The site considered here, on S-adenosylmethionine decarboxylase from Rhizobiaceae, poses a problem of mixed chemistry. Its strands expose hydrophobic and aromatic side chains that a binder might bury, while its loops carry acidic and polar groups that need either water or a hydrogen-bonding partner. All structures and binding outcomes described here are computed, and none has been measured.

Target sequence: MGELRSHRLSAVVSAPDEILNASADSLLTLARQAVADAELTTISWAKADFEPQGASIILLLQESHVALHAWPEYGKLTVDIHVCDFNRDNLGRARQVAEALSFADRYPDNRGLWSVQTMRGDGP

Starting binder, a 63-residue minibinder: RDLYSHRHITITTKYEDDPERNRYKIDVEITITGPRPKNQPGEESPDGLYTPRHNVTYYLPRR

This is the structural model for those sequences.
């Protein structure tokens, strides 16, 4: 198979209060570490802290992105990981990022909340 | 209007073929929409939500 493919991994997971109430800068640090540990390269990022609470961040990766939304009022973290197989198979690396952002050690039921979708590689 | 109901991220990606340099040009626009972010600049939309824009260009080798 030589065609471009992409993988989307998403979940709405429970997370500790220290994560849900973290600043956007702290969420970026968490996400950058997860991405680096999975051997993916961060190119750029965007962030927002909201009033009265909550933060959103996105990491732009090579052909990919990782987005987090912290919802303290619902006790939930929204995670969206989209990787493209431009020059290699990145599903395994995306699964590593998802594992790092799952908080399954403290919330074991989070492991079952992930959705994984593989699509043919229609570029933008 | 409920400002919290409009919290989201939008990513628009455009690929341009650059065969002379054996690469793709990738233009990405990222927007984050939500209630007024503390200490974050951005344009306020007509409905009172902030939608700052972040534009990034990078290149990938062509297969």
């Amino acid at each position: 198979m030589g065609e471009l493919r992409s993988h989307r991994l998403s979940a709405v997971v429970s997370a500790p209060d220290e994560i849900l109430n973290a600043s956007a800068d702290s969420l970026l640090t968490l996400a950058r570490q997860a991405v680096a540990d999975a051997e993916l390269t961060t190119i750029s990022w965007a962030k927002a802290d909201f009033e009265p609470q909550g933060a959103s961040i996105i990491l732009l990766l090579q052909e990919s992105h990782v987005a987090l939304h912290a919802w303290p009022e619902y006790g939930k973290l929204t995670v969206d990981i989209h990787v493209c197989d431009f020059n290699r198979d990145n599903l395994g690396r995306a699964r590593q990022v998802a594992e790092a952002l799952s908080f399954a050690d403290r919330y074991p039921d989070n492991r079952g909340l992930w959705s994984v979708q593989t699509m043919r590689g229609d570029g933008p | 209007r409920d400002l919290y109901s409009h919290r989201h991220i939008t990513i628009t990606t455009k690929y341009e073929d650059d065969p002379e340099r054996n690469r793709y040009k990738i233009d990405v626009e990222i927007t984050i929409t939500g209630p007024r972010p503390k200490n974050q600049p951005g344009e306020e939309s007509p409905d009172g939500l902030y939608t700052p824009r972040h534009n990034v260009t990078y290149y990938l080798p062509r297969r």

At the outset, binder strand 1 sets R7 against the target's F50 and W71, and I9 and I11 against its I58. Strand 2 brings V28 to target L60 and I32 to target A46, K47 and A48. On strand 4, Y58 lies against target I43 and Q62 and hydrogen-bonds to the backbone of E63. Each candidate is made from the current lead and compared with it, and all replacements are in the binder.

With S5N, I26V and P37I, the first candidate is expected to be a stronger binder. Loop residue P37 only grazes the target, whereas isoleucine rests against target A48 and F50, plausibly covering more nonpolar surface. Binder R36 gains a main-chain hydrogen bond with target E51, and binder Y15 a hydrogen bond to target E63. Positions 5 and 26 make no lasting contact, but the credit cannot be divided. All three replacements are carried forward.

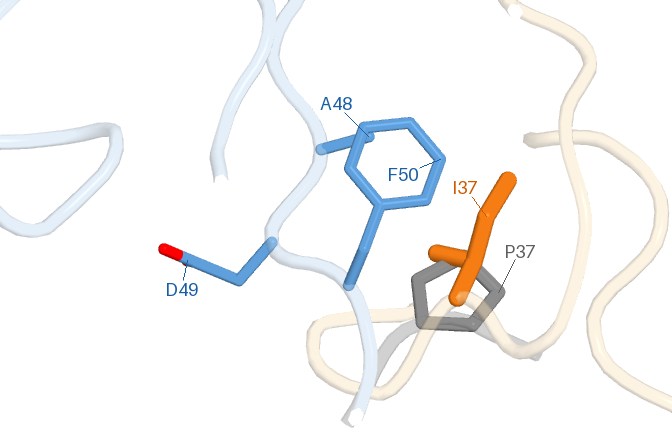
P37I beside target A48, D49 and F50, with the old side chain gray, the new one orange and target residues blue. Only one of the repeated predictions is pictured each time, with dashes for its possible hydrogen bonds; the text follows the consensus of the predictions, so the two can differ.

Combining V28L and Y59F is expected to give a weaker binder. On strand 2, leucine meets target L60 as valine does, and strand 4 position 59 skims target Q62 with or without its hydroxyl. The bond from binder Y15 to target E63 disappears, perhaps through a small shift in the sheet. The lead stands.

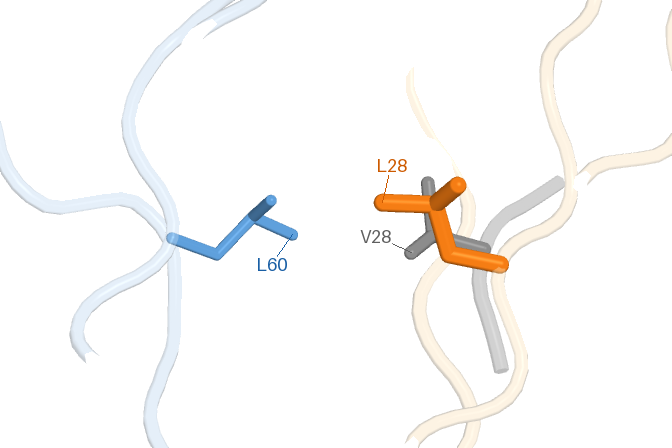
V28L beside target L60.

I9V, V56M and Y58I together are expected to make a much weaker binder, with no reliable placement on the target. In the lead, binder I9 touches target I58 and H69, V56 touches target S44 and L60, and Y58 bonds to the target's E63 backbone. Isoleucine lacks tyrosine's reach and hydroxyl, although either of the other replacements could also be responsible.

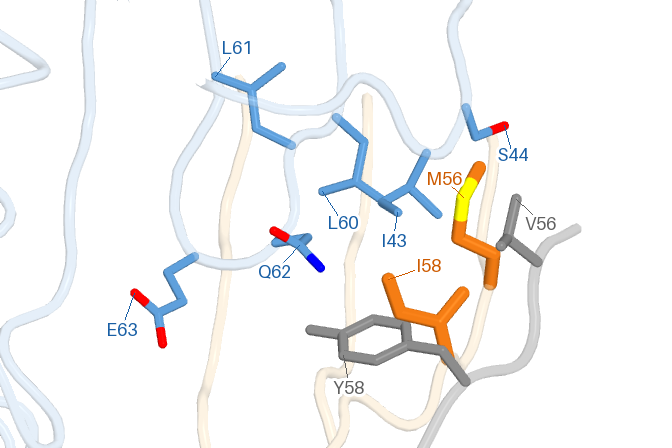
Y58I and V56M near target I43, S44, L60, L61, Q62 and E63.

The candidate carrying H8N, G34F and I37V is expected to bind far more weakly, and its position on the target is uncertain. Binder H8 has no regular partner, but G34, on strand 2, lies just at target F50, where a ring may not fit. Valine also shortens the side chain that covers target A48 and F50.

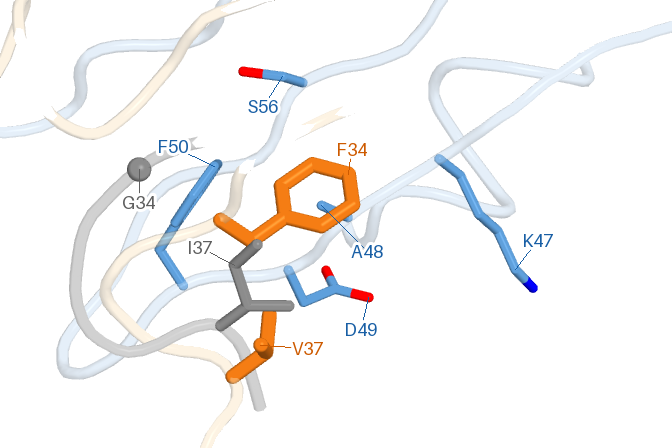
I37V and G34F, laid onto the lead's pose, near target K47, A48, D49, F50 and S56.

A much weaker binder is expected from I9R, I32V and T51V, for which no dependable complex emerges. Arginine would bring a charge against the target's hydrophobic I58, and valine trims the side chain spanning target A46, K47, A48 and S56. Either seems a likelier cause than the change at binder T51, a strand 4 residue with only glancing contacts.

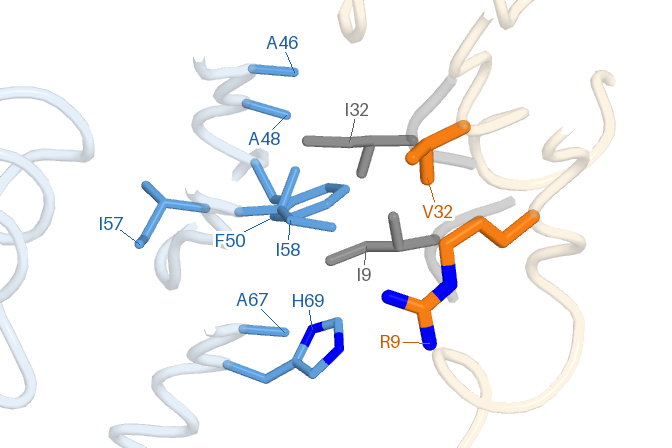
I9R and I32V, laid onto the lead's pose, among target A46, A48, F50, I58 and H69.

R7T, R36Q and Y58M yield a candidate expected to be a far weaker binder, again without a credible placement. In the lead, binder R7 lies along target F50 and W71 and hydrogen-bonds to the backbone of A55 and A70, a span that threonine probably cannot match. Binder R36 adjoins target E51, and methionine removes the ring and hydroxyl of Y58, so several contacts are disturbed at once.

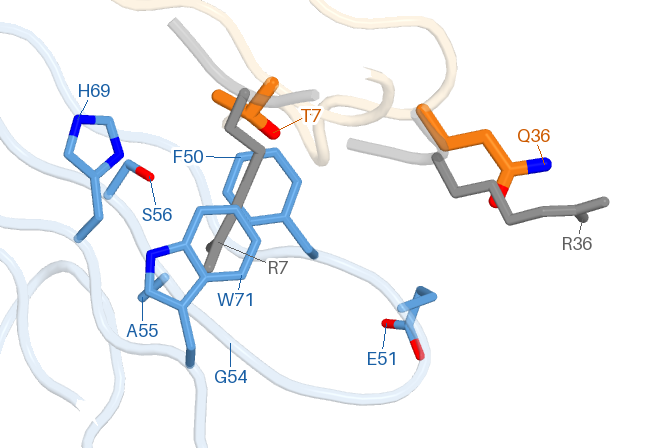
R7T and R36Q near target F50, E51, A55, H69 and W71.

With N5D, H8P and N39D, the design is expected to be a weaker binder. Loop residue N39 hydrogen-bonds to target D49, and aspartate loses that contact, as repulsion between carboxylates would suggest. Positions 5 and 8 stay clear of the target, though proline may strain strand 1. Binder P35 gains contact with target F50 while I32 loses target S56, and the lead is unchanged.

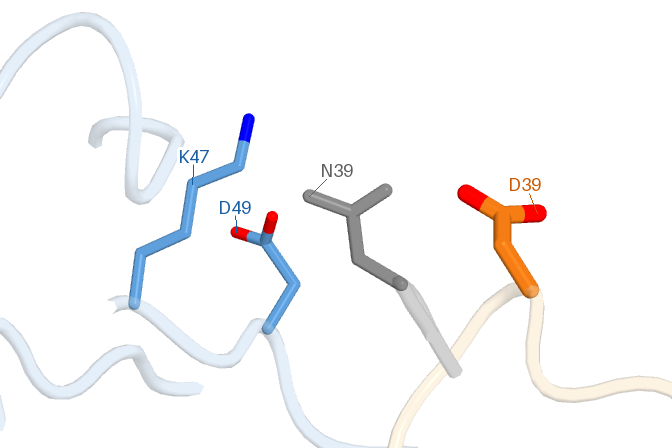
N39D beside target K47 and D49.

The set H6Y, P41D and P52V is expected to make a stronger binder. Loop positions 6 and 41 have no persistent partner before or after, and V52 just brushes target K47 and A48. Valine may suit strand 4 better than proline does. Elsewhere, binder R7 gains a salt bridge with target E73 and switches a backbone hydrogen bond from target A55 to Q53, while binder R36 loses its main-chain bond with target E51. This candidate becomes the current lead.

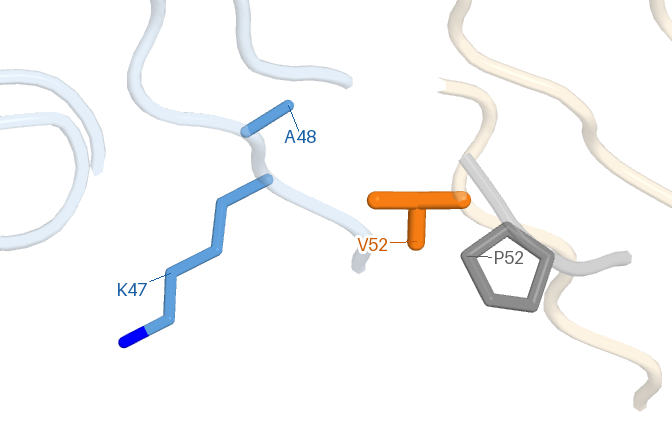
P52V near target K47 and A48, with the old binder laid onto the new pose.

Y50Q, V52D and Y58L, all on strand 4, are expected to produce a much weaker binder. Positions 50 and 52 give up their light contacts. Leucine at 58 still reaches target I43 but loses Q62 and the hydrogen bond to the E63 backbone, which suggests that hydrophobicity alone cannot stand in for tyrosine. New main-chain bonds from binder R36 and K38 do not compensate.

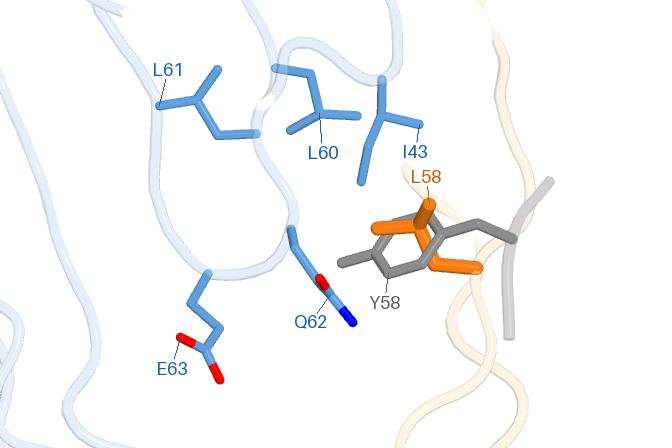
Y58L near target I43, L60, L61, Q62 and E63.

A stronger binder is expected when K14V accompanies I37L. In the lead, I37 by now only skirts target E51 and P52, whereas leucine settles against F50, perhaps helped by its different branching. Binder R36 recovers its main-chain bond with target E51 as P35 loses its own, and R7 returns to the target's A55 backbone. Position 14, on strand 1, stays off the target, though valine could steady the strand. Both replacements are kept.

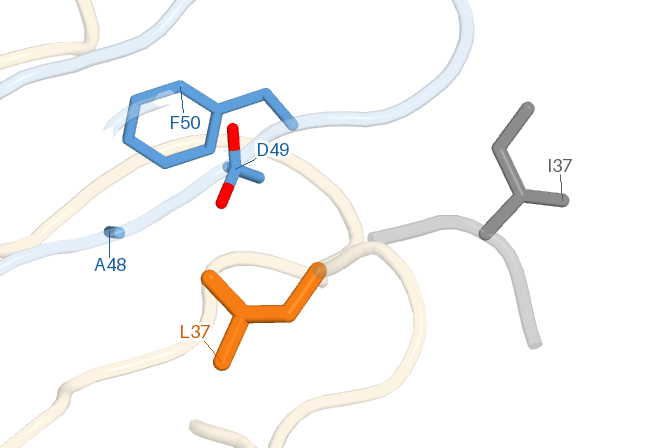
I37L near target A48, D49 and F50, with the old binder laid onto the new pose.

Y4K alone is expected to give a weaker binder. This loop tyrosine lightly touches target W71, lysine does not, and binder Q40 loses its hydrogen bond to the target's K47 backbone. So marginal a contact explains the result only in part.

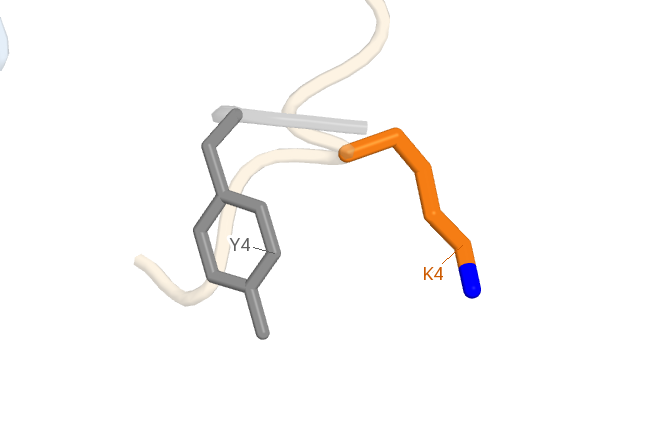
Y4K, with the old binder laid onto the new pose and no target residue close enough to draw.

L3P alone is expected to give a stronger binder. Neither residue holds a contact with the target, although binder L37 now reaches target A48 as well as F50. Proline may restrain the N-terminal loop, but the contacts offer no direct explanation. It joins the current lead.

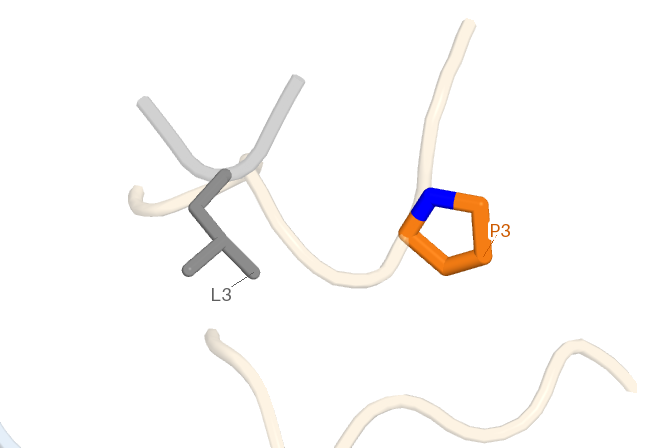
L3P, with the old binder laid onto the new pose and no target residue close enough to draw.

With I11F, G34Y and K38E, a far weaker binder is expected, and no trustworthy placement is found. In the lead, binder K38 runs along target D49, F50 and E51 and hydrogen-bonds to the backbone of D49 and P52. Glutamate would put a negative charge beside two acids. The new rings may also crowd target I58 and H65 at position 11, and F50 at position 34.

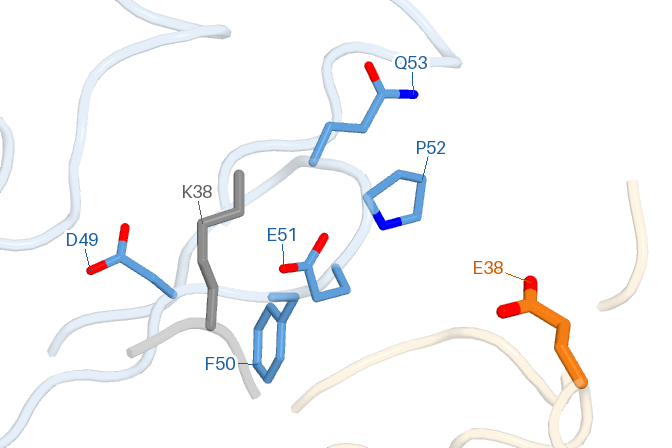
K38E, laid onto the lead's pose, near target D49, F50, E51, P52 and Q53.

V28L, K38I and L60S are together expected to weaken binding greatly. Isoleucine at 38 loses the lysine's hydrogen bonds and only grazes target E51, and nearby binder Q40 releases the target's K47 and D49 backbone. Binder L28 still meets target L60. On binder strand 4, S60 exchanges the leucine's packing against target Q62 and E63 for a hydrogen bond to E63, while binder Y15 loses its bond to that residue.

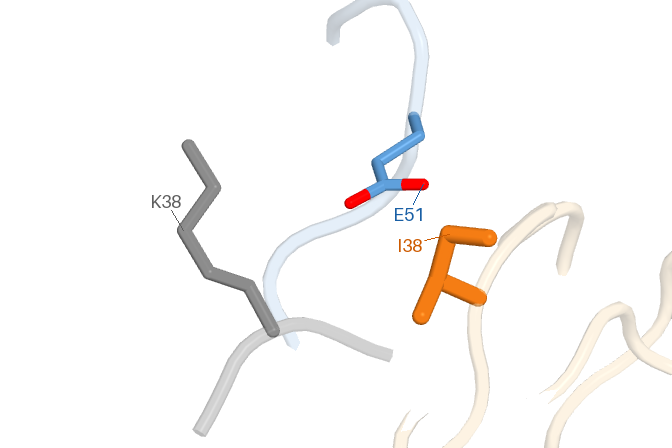
K38I near target E51, with the old binder laid onto the new pose.

The candidate with R36W, K38M and V52E is expected to be a much weaker binder. Tryptophan loses the main-chain bond with target E51, and E52 leaves the target surface. Methionine keeps target D49 but not F50, E51 or the P52 backbone, and the hydrogen bonds of binder Q40 and Y15 are lost. Removing two positive charges and adding a negative one probably suits this acidic edge poorly.

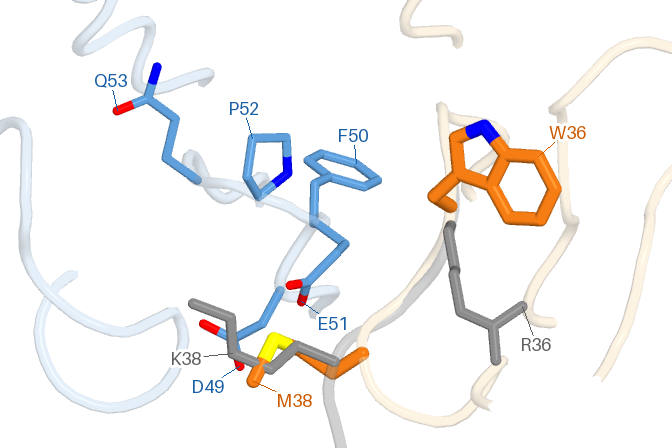
K38M and R36W near target D49, F50, E51, P52 and Q53.

R36Y by itself is expected to make a far weaker binder. Tyrosine preserves both the main-chain bond and the packing with target E51, but its neighbours suffer: binder P35 loses target F50, L37 loses A48, and K38 loses the P52 backbone. Arginine may therefore help to position the whole loop, through its charge or its shape.

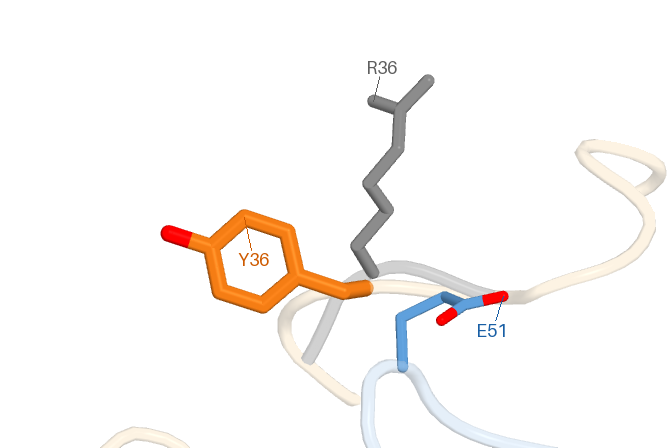
R36Y beside target E51.

From N5S, L37I and L60F, a much weaker binder is expected. Binder N5 hydrogen-bonds to target Y74 in the lead, and the shorter serine only brushes W71. Isoleucine at 37 retains target A48 and F50. Phenylalanine at 60 trades target Q62 for F86, and its bulk may explain why binder Y58 loses the E63 backbone. Binder Q40 also loses its bond to target D49.

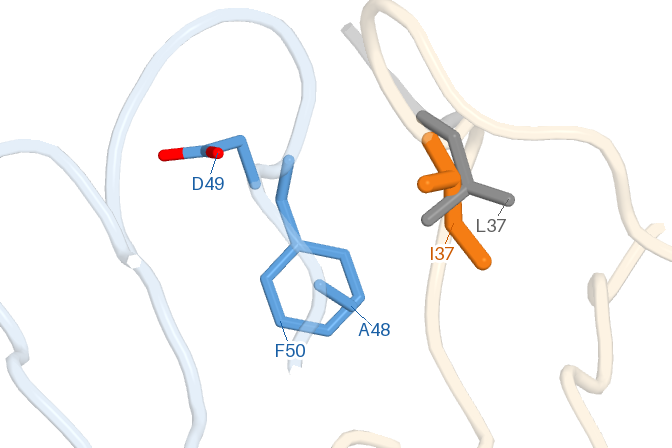
L37I near target A48, D49 and F50.

The single replacement R7F is expected to give a far weaker binder, one that cannot be placed reliably. In the lead, arginine lies against target F50, G54 and W71, bonds to the A55 and A70 backbone, and forms a salt bridge with E73. Phenylalanine can supply none of these polar interactions, so the pocket appears to need more than an aromatic partner.

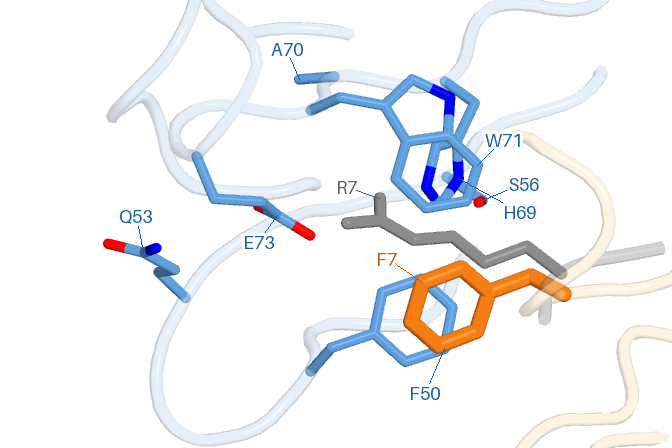
R7F near target F50, Q53, S56, H69, A70, W71 and E73.

Pairing I32Y with R63F is expected to produce a much weaker binder, with no convincing complex. Binder R63, at the C-terminus, has no regular contact. I32 fits against target A46, K47, A48 and S56, where tyrosine may be too large, although the two replacements are not separated.

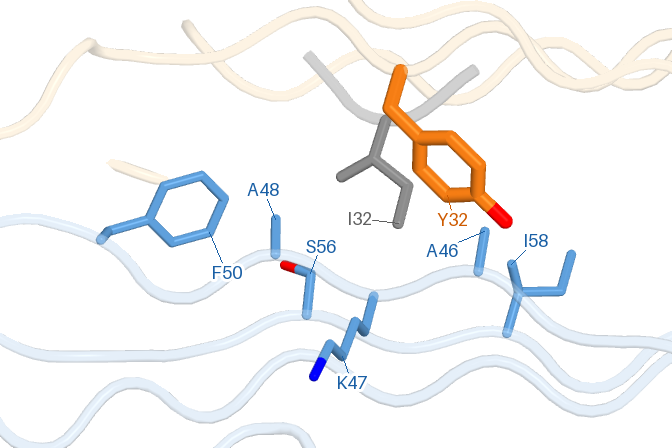
I32Y, laid onto the lead's pose, among target A46, K47, A48, F50, S56 and I58.

The best design overall is the lead reached with L3P, which differs from the start by L3P, S5N, H6Y, K14V, I26V, P37L, P41D and P52V. It is expected to be a much stronger binder than the starting design, and its interface is predicted with confidence.

Final sequence: RDPYNYRHITITTVYEDDPERNRYKVDVEITITGPRLKNQDGEESPDGLYTVRHNVTYYLPRR

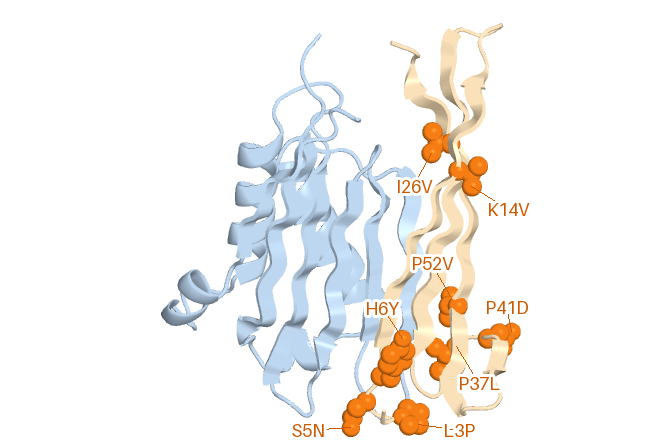
The final complex, with the target pale blue, the binder pale orange and side chains that differ from the start as orange spheres.

For this target, the predictions favor a hydrophobic centre bordered by well-matched polar groups. Binder I9, I11, V28, I30 and I32 cover the strand surface around target I58, L60 and A46 to A48, and medium-sized aliphatic side chains appear to suit them. Arginine is favored at binder position 7, between target F50, W71 and E73, and at position 36, beside target E51. Single replacements support both, and in each an aromatic substitute is predicted to weaken binding greatly. Tyrosine is likewise preferred to lysine at 4, and proline to leucine at 3.

Evidence from combined replacements is less direct. It favors leucine at binder position 37 against target A48 and F50, lysine at 38 along target D49 to P52, and tyrosine at 58 with leucine at 60 near target Q62 and E63, while Q40 and Y15 supply hydrogen bonds on the flanks. The predictions argue against acidic residues facing target D49 and E51, a charge against target I58, large rings at binder positions 11, 32 and 34, and nonpolar substitutes for side chains that hydrogen-bond to the target's backbone.